Interviewer: The target is a DUF2007 domain-containing protein from Spirochaetota: MKTIYSSAFQDDAVVLLSLLHSAGIEGAIMADKMHSMNPLFSFSSMGFDIIVPDEAEEDALALAKDYRERKIKNHP

The starting binder is a nanobody, numbered sequentially rather than by an antibody scheme: QVQLVESGGGLVRTGGSLRLSCAASGSSVRILSAKWYRQAPGLQREWIATIQGSGFRAYASSVEGRFTGSRENEETVYLYLNNLEPEDTAVYYCEVFDLSSLRNYWGQGTQVTVSS

Predicted structure:
Amino acid sequence: MKTIYSSAFQDDAVVLLSLLHSAGIEGAIMADKMHSMNPLFSFSSMGFDIIVPDEAEEDALALAKDYRERKIKNHP
Amino acid sequence: QVQLVESGGGLVRTGGSLRLSCAASGSSVRILSAKWYRQAPGLQREWIATIQGSGFRAYASSVEGRFTGSRENEETVYLYLNNLEPEDTAVYYCEVFDLSSLRNYWGQGTQVTVSS
Repeated sequence: MKTIYSSAFQDDAVVLLSLLHSAGIEGAIMADKMHSMNPLFSFSSMGFDIIVPDEAEEDALALAKDYRERKIKNHP
Repeated sequence: QVQLVESGGGLVRTGGSLRLSCAASGSSVRILSAKWYRQAPGLQREWIATIQGSGFRAYASSVEGRFTGSRENEETVYLYLNNLEPEDTAVYYCEVFDLSSLRNYWGQGTQVTVSS
């Protein structure tokens, strides 16, 4: 299993996972819950990683790259 | 803007071979992965092959060893059908995931008919 994407936001990871599944790539979200105790909490302290099988890494990274680029273009 | 066209179907005798193709027309695409399906009359559509850009290939047990998928380039995918049997008679469809649009597209299908 390989990590191919990390986000502070669960909905961001869920969207990319949905795209991976649409492309026929199996994957899962791994959540890091250790950061919830900070009283200055920001959503950036919560980690949501997408992992994929080793054999799918190259394709998943290609999709994640285009996904990230599309997001950048869509933010004012 | 993306139009997929399957081709290569036709009538073939038992034991024969065909090459199906799935290609975008008009617009450029960047096919990351493709899947092939077939639907025989009166039956549900059946997945038969997955072809990923990284070289990963998977096949349904009903066609494994007889069918081989390949990606010629980012715009064209093939399915080689060998040792065809009458049970392989169906309309064959491709579905591709295009990196440029982050969307799936389906073709219209190509008929394969295998005679005794």

All structures and binding changes here are computed, not measured.

The binder's K35 grazes target G24, and its L99 rests against target A62 and L63. Would K to N at position 35, with L to W at position 99, likely compromise its hold?

Designer: Yes, likely severely, so the parent sequence stays. No reliable bound structure emerges. Tryptophan may be too bulky against the target helix, but either mutation could be responsible.

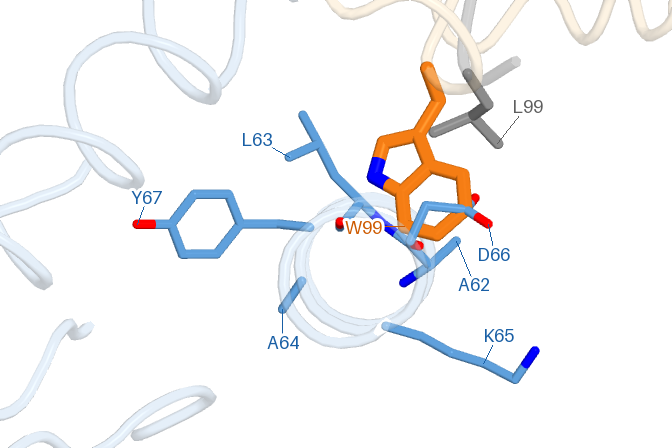
L to W at position 99, overlaid on the parent pose, with the old side chain gray, the new one orange and target residues including A62, L63 and D66 blue. The close-ups each come from a single predicted structure, whose polar contacts are dashed; only those that persist from model to model count as bonds in the text.

Interviewer: In CDR2, binder Q52 hydrogen-bonds to the backbone of target G24. What happens to binding with Q to F at position 52?

Designer: It is predicted to improve greatly, and this becomes the parent sequence. The ring lies against target G24, I25 and D59, suggesting that covering this patch is worth more than the hydrogen bond. Binder G53 loses its backbone bond to target D59, but binder K35 now bonds to the backbone of target S22, and binder S54 and F56 meet target E58 and E55, respectively.

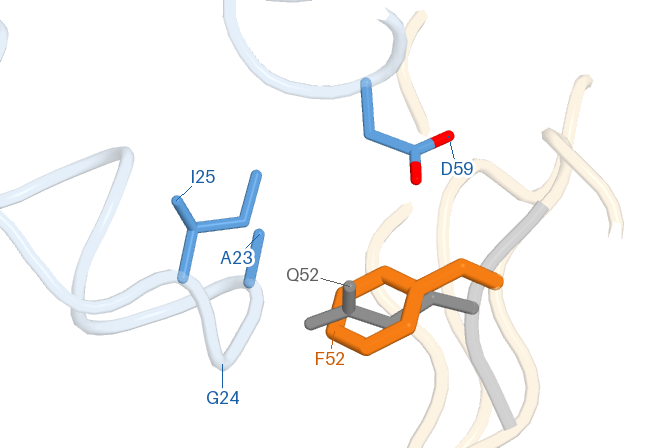
Q to F at position 52, beside target G24, I25 and D59.

Interviewer: Binder L32 touches target D59 and L63, while binder N104 sits against target S22 and bonds to its backbone. Is a variant with L to D at position 32 and N to L at position 104 going to bind worse?

Designer: Yes, far worse in the prediction, with no convincing placement on the target. Aspartate may repel target D59, and leucine's side chain cannot hydrogen-bond, though the effects can't be separated.

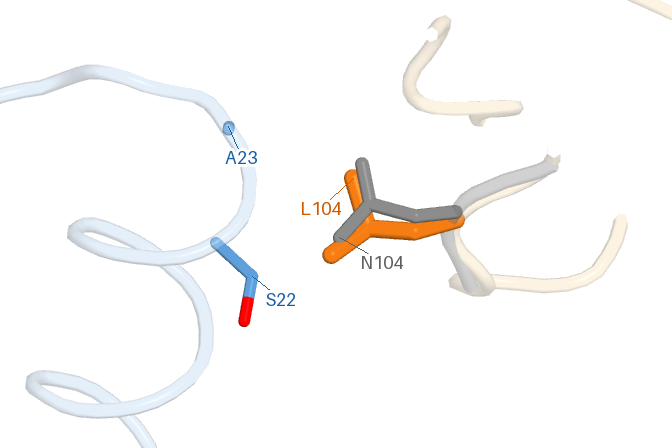
N to L at position 104, overlaid on the parent pose near target S22 and A23.

Interviewer: Binder S54 touches target E58 and bonds to target D59 through both backbone and side chain. Up, down, or flat: binding after S to H at position 54?

Designer: Down, as modelled. Histidine touches both residues and keeps a side-chain bond to D59, but the backbone bond goes. Serine's small size probably lets both form together.

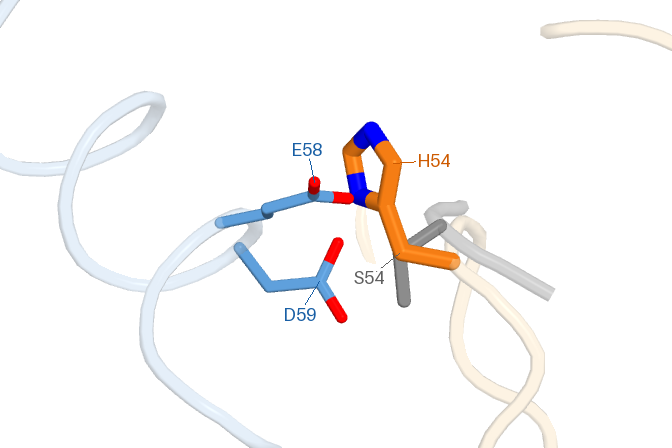
S to H at position 54, beside target E58 and D59.

Interviewer: Binder F52 covers target G24, I25 and D59, and binder L99 contacts target A62, L63 and D66. Gain, loss or no change from F to G at position 52 with L to K at position 99?

Designer: A large predicted loss, leaving the binding geometry uncertain. Glycine removes the ring and lysine brings charge to a partly nonpolar patch, so both plausibly contribute.

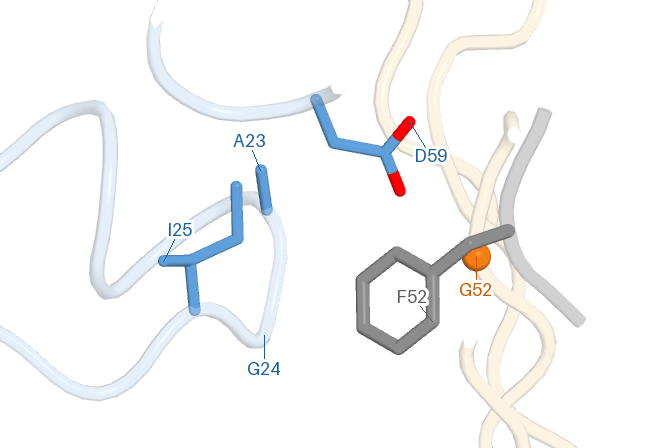
F to G at position 52, beside target G24, I25 and D59.

Interviewer: Would S to G at position 54, with L to E at position 99, likely compromise the hold? The serine bonds to target D59, and the leucine lies along target A62, L63 and D66.

Designer: Yes, it is expected to weaken sharply, and no dependable complex is found. Glycine lacks the bonding hydroxyl, and glutamate would sit near the target's acidic D66. Either might explain it.

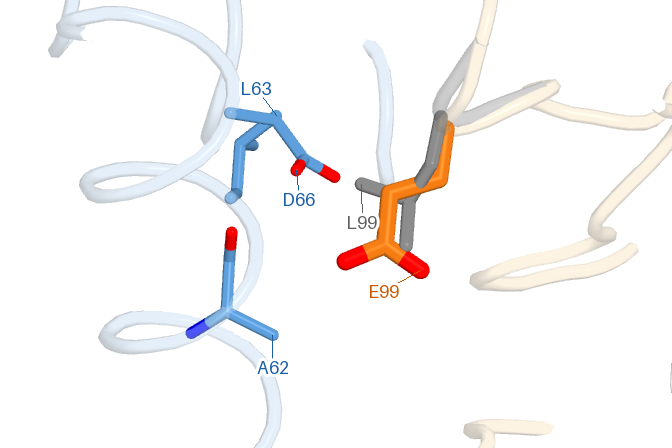
L to E at position 99, beside target A62, L63 and D66.

Interviewer: In CDR3, binder F97 nestles among target L19, S22, A23 and L63. What happens if we go with F to L at position 97?

Designer: Predicted binding gets much weaker, and the binder has no clear placement. Leucine is still hydrophobic, so this spot seems to need the ring's size or flat shape too.

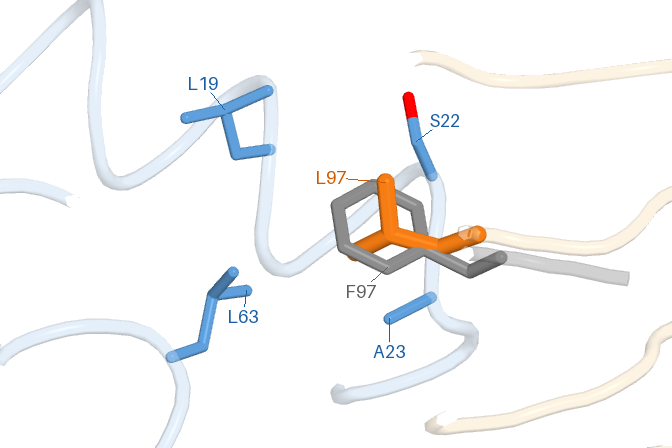
F to L at position 97, among target L19, S22, A23 and L63.

Interviewer: Binder K35 bonds to the backbone of target S22, and binder F56 leans on target E55. Will K to Y at position 35 plus F to H at position 56 make binding worse?

Designer: Yes, much worse by the calculation, without a trustworthy structure. Losing lysine's bond could matter, but the histidine's share is unknown.

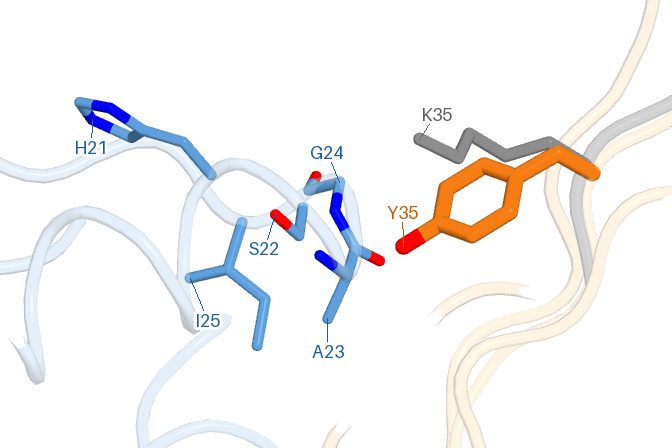
K to Y at position 35, overlaid on the parent pose near target S22, A23 and G24.

Interviewer: The backbone of binder S100 bonds to target R70. Up, down, or flat after S to G at position 100?

Designer: Roughly flat in the prediction, so the parent sequence keeps serine. Glycine makes no lasting contact, which suggests that bond contributes little.

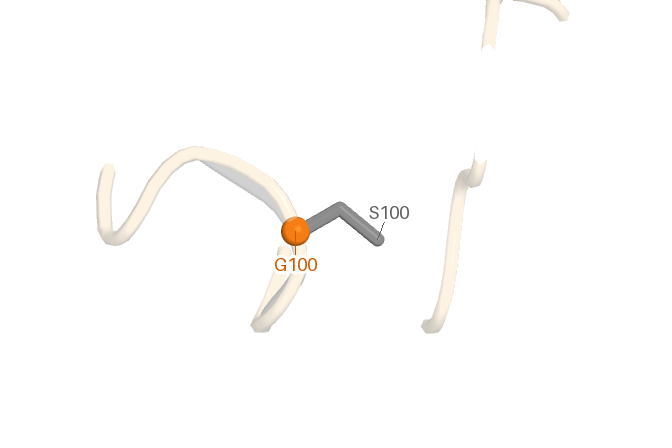
S to G at position 100, with no target residue close enough to draw.

Interviewer: Back to binder S54, which touches target E58 and bonds to target D59. Gain, loss or no change from S to Q at position 54?

Designer: A large computed loss. Glutamine touches both residues and keeps the backbone bond, but the side-chain bond disappears, as does binder K35's bond to target S22. Like histidine, it seems too big to reproduce serine's geometry.

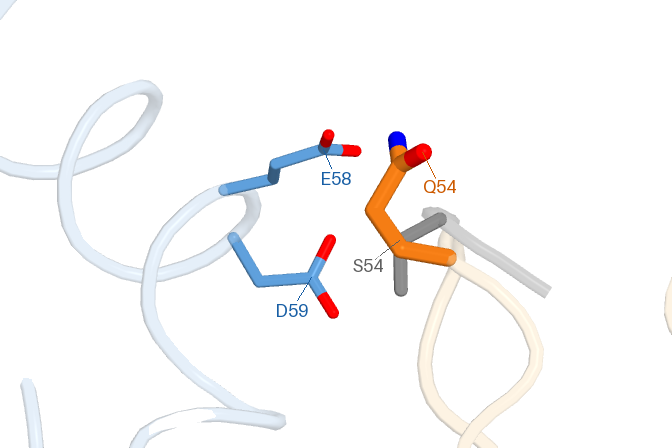
S to Q at position 54, beside target E58 and D59.

Interviewer: Binder K35 bonds to target S22, and binder F52 covers target G24, I25 and D59. Would K to Q at position 35 with F to S at position 52 likely loosen the hold?

Designer: Yes, probably by a lot, and no credible bound arrangement appears. Both variants with a tiny residue at 52 fare badly, consistent with the ring mattering, though each carries another mutation.

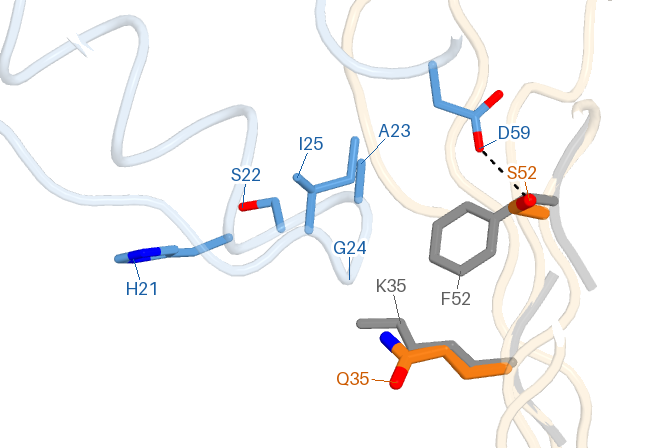
F to S at position 52 and K to Q at position 35, near target S22, G24, I25 and D59.

Interviewer: Binder F56 rests on target E55. What happens to binding with F to R at position 56?

Designer: It improves in the model, and this becomes the parent sequence. Arginine still lies against target E55, bonds to its backbone and reaches target A56. A long, positive hydrogen-bond donor probably suits this acidic edge.

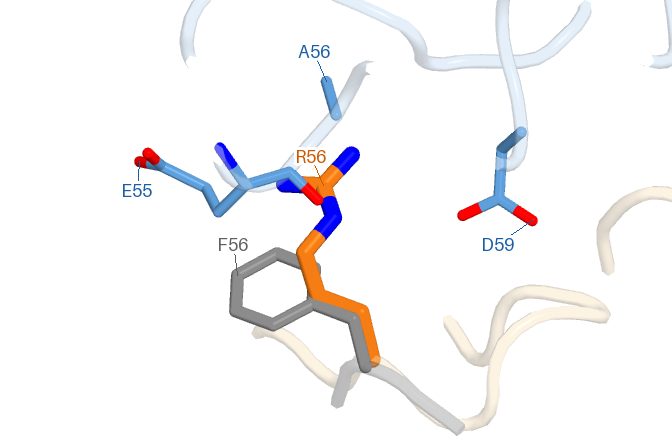
F to R at position 56, beside target E55, A56 and D59.

Interviewer: Binder F52 still meets target G24, I25 and D59, and binder F97 meets target L19, A23 and L63. Is the variant with F to M at position 52 and F to L at position 97 going to bind worse?

Designer: Yes, it is predicted to be worse. Methionine loses target G24, and leucine retains only target A23. Binder S33 gains packing against target A23, and binder L102 against target D66 and Y67, apparently without making up for the rings. The drop is milder than with leucine at 97 alone, but the parent sequence differs, so methionine can't be credited.

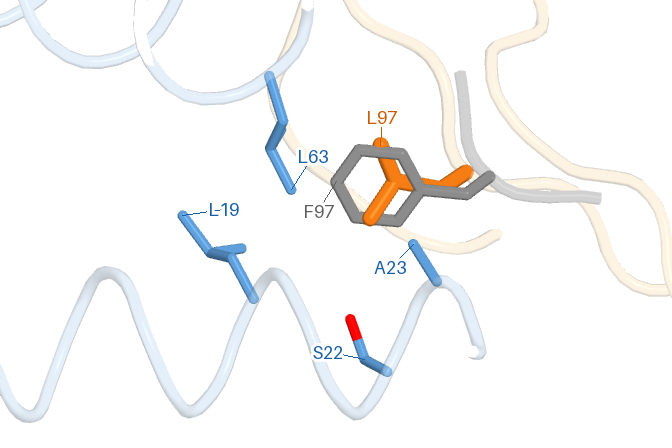
F to L at position 97, near target L19, S22, A23 and L63.

Interviewer: In CDR1, binder R30 forms a salt bridge with target D66. Up, down, or flat after R to L at position 30?

Designer: Down, by the prediction. Leucine finds no stable contact. A salt bridge appears between binder R56 and target E26, but seemingly doesn't repay the lost charge pair.

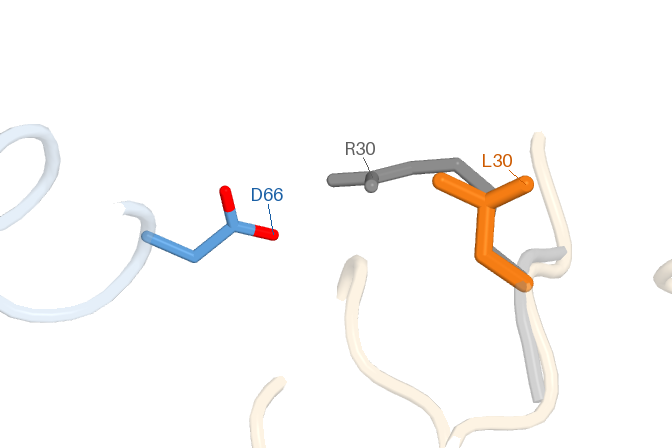
R to L at position 30, beside target D66.

Interviewer: Binder F97 sits among target L19, A23 and L63. Gain, loss or no change from F to W at position 97?

Designer: A heavy loss is expected, with no well-defined complex. Since smaller leucine also does poorly, the site probably fits phenylalanine closely.

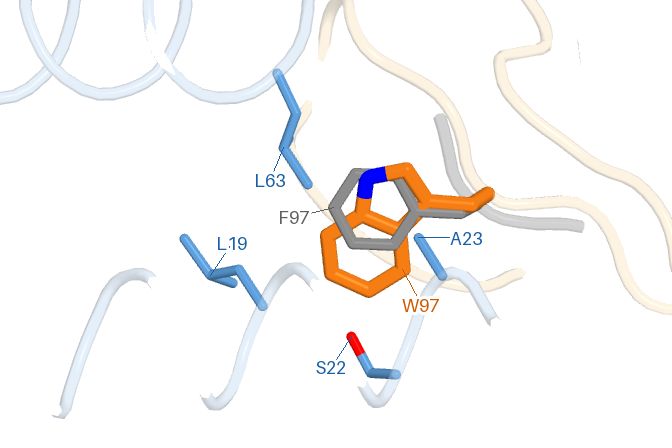
F to W at position 97, among target L19, S22, A23 and L63.

Interviewer: Binder S100 has that backbone bond to target R70. Would S to D at position 100 likely compromise the hold?

Designer: Unlikely; it probably stays about the same, and the mutation isn't kept. Aspartate makes no persistent contact, even with the positive R70, while binder L102 picks up target Y67. The side chain at 100 again seems unimportant.

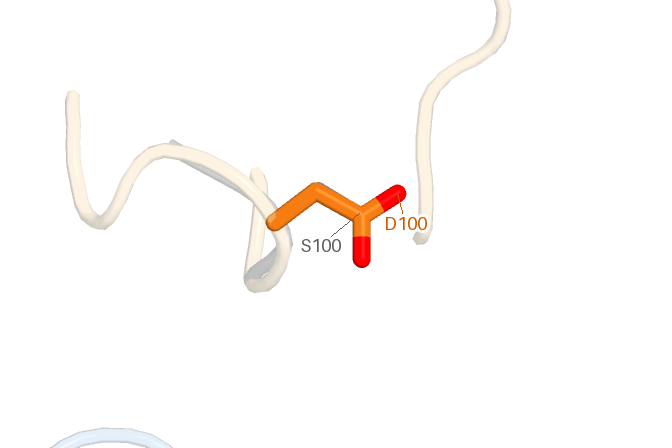
S to D at position 100, with no target residue near enough to show.

Interviewer: In the current parent sequence, binder G53 again has a backbone bond to target D59, while binder A58 has no regular partner. What happens with G to K at position 53 and A to Q at position 58?

Designer: Predicted binding improves, and both are kept. Lysine only brushes target D59, while glutamine hydrogen-bonds to target E26. Binder R56 gains salt bridges with target E26 and E55, giving up its bond to the E55 backbone and its contact with target A56. The new polar network may help, as may extra positive charge near an acidic surface, but neither mutation is tested alone.

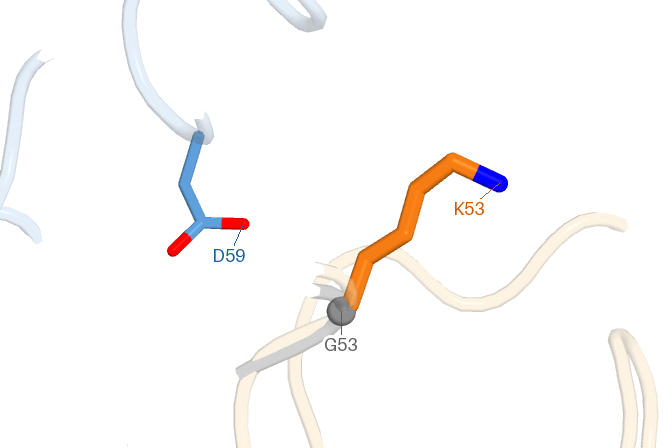
G to K at position 53, beside target D59.

Interviewer: Which design comes out best overall?

Designer: That variant, which is predicted to bind far better than the start and has a confidently modelled interface. It carries Q to F at position 52, G to K at position 53, F to R at position 56 and A to Q at position 58, all in CDR2.

Its sequence is: QVQLVESGGGLVRTGGSLRLSCAASGSSVRILSAKWYRQAPGLQREWIATIFKSGRRQYASSVEGRFTGSRENEETVYLYLNNLEPEDTAVYYCEVFDLSSLRNYWGQGTQVTVSS

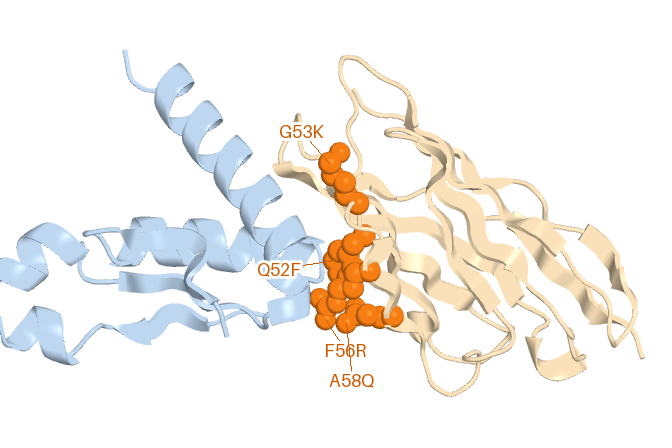
The whole final complex, with the target pale blue, the binder pale orange and side chains that differ from the start as orange spheres.

Interviewer: So what does this target want from a binder?

Designer: The predictions favor a closely fitted hydrophobic center, with phenylalanine at binder position 52 over target G24 and I25, and another at 97 against target L19, A23 and L63. Binder L32 and L99 add packing around target L63, while binder K35 and N104 bond to the backbone of target S22, though support for these comes only from paired mutations.

Around that center, they favor positive charges and hydrogen-bond donors facing the target's acids: arginine at 30 for D66, a compact serine at 54 for D59, and arginine at 56 for E26 and E55. Glutamine at 58, reaching target E26, is favored together with lysine at 53. Binder position 100 tolerates glycine or aspartate.

They argue against resizing the binder's ring at 97, enlarging 54 or removing the charge at 30. Less certainly, they also discourage shrinking 52 or putting charges in place of the leucines at 32 and 99.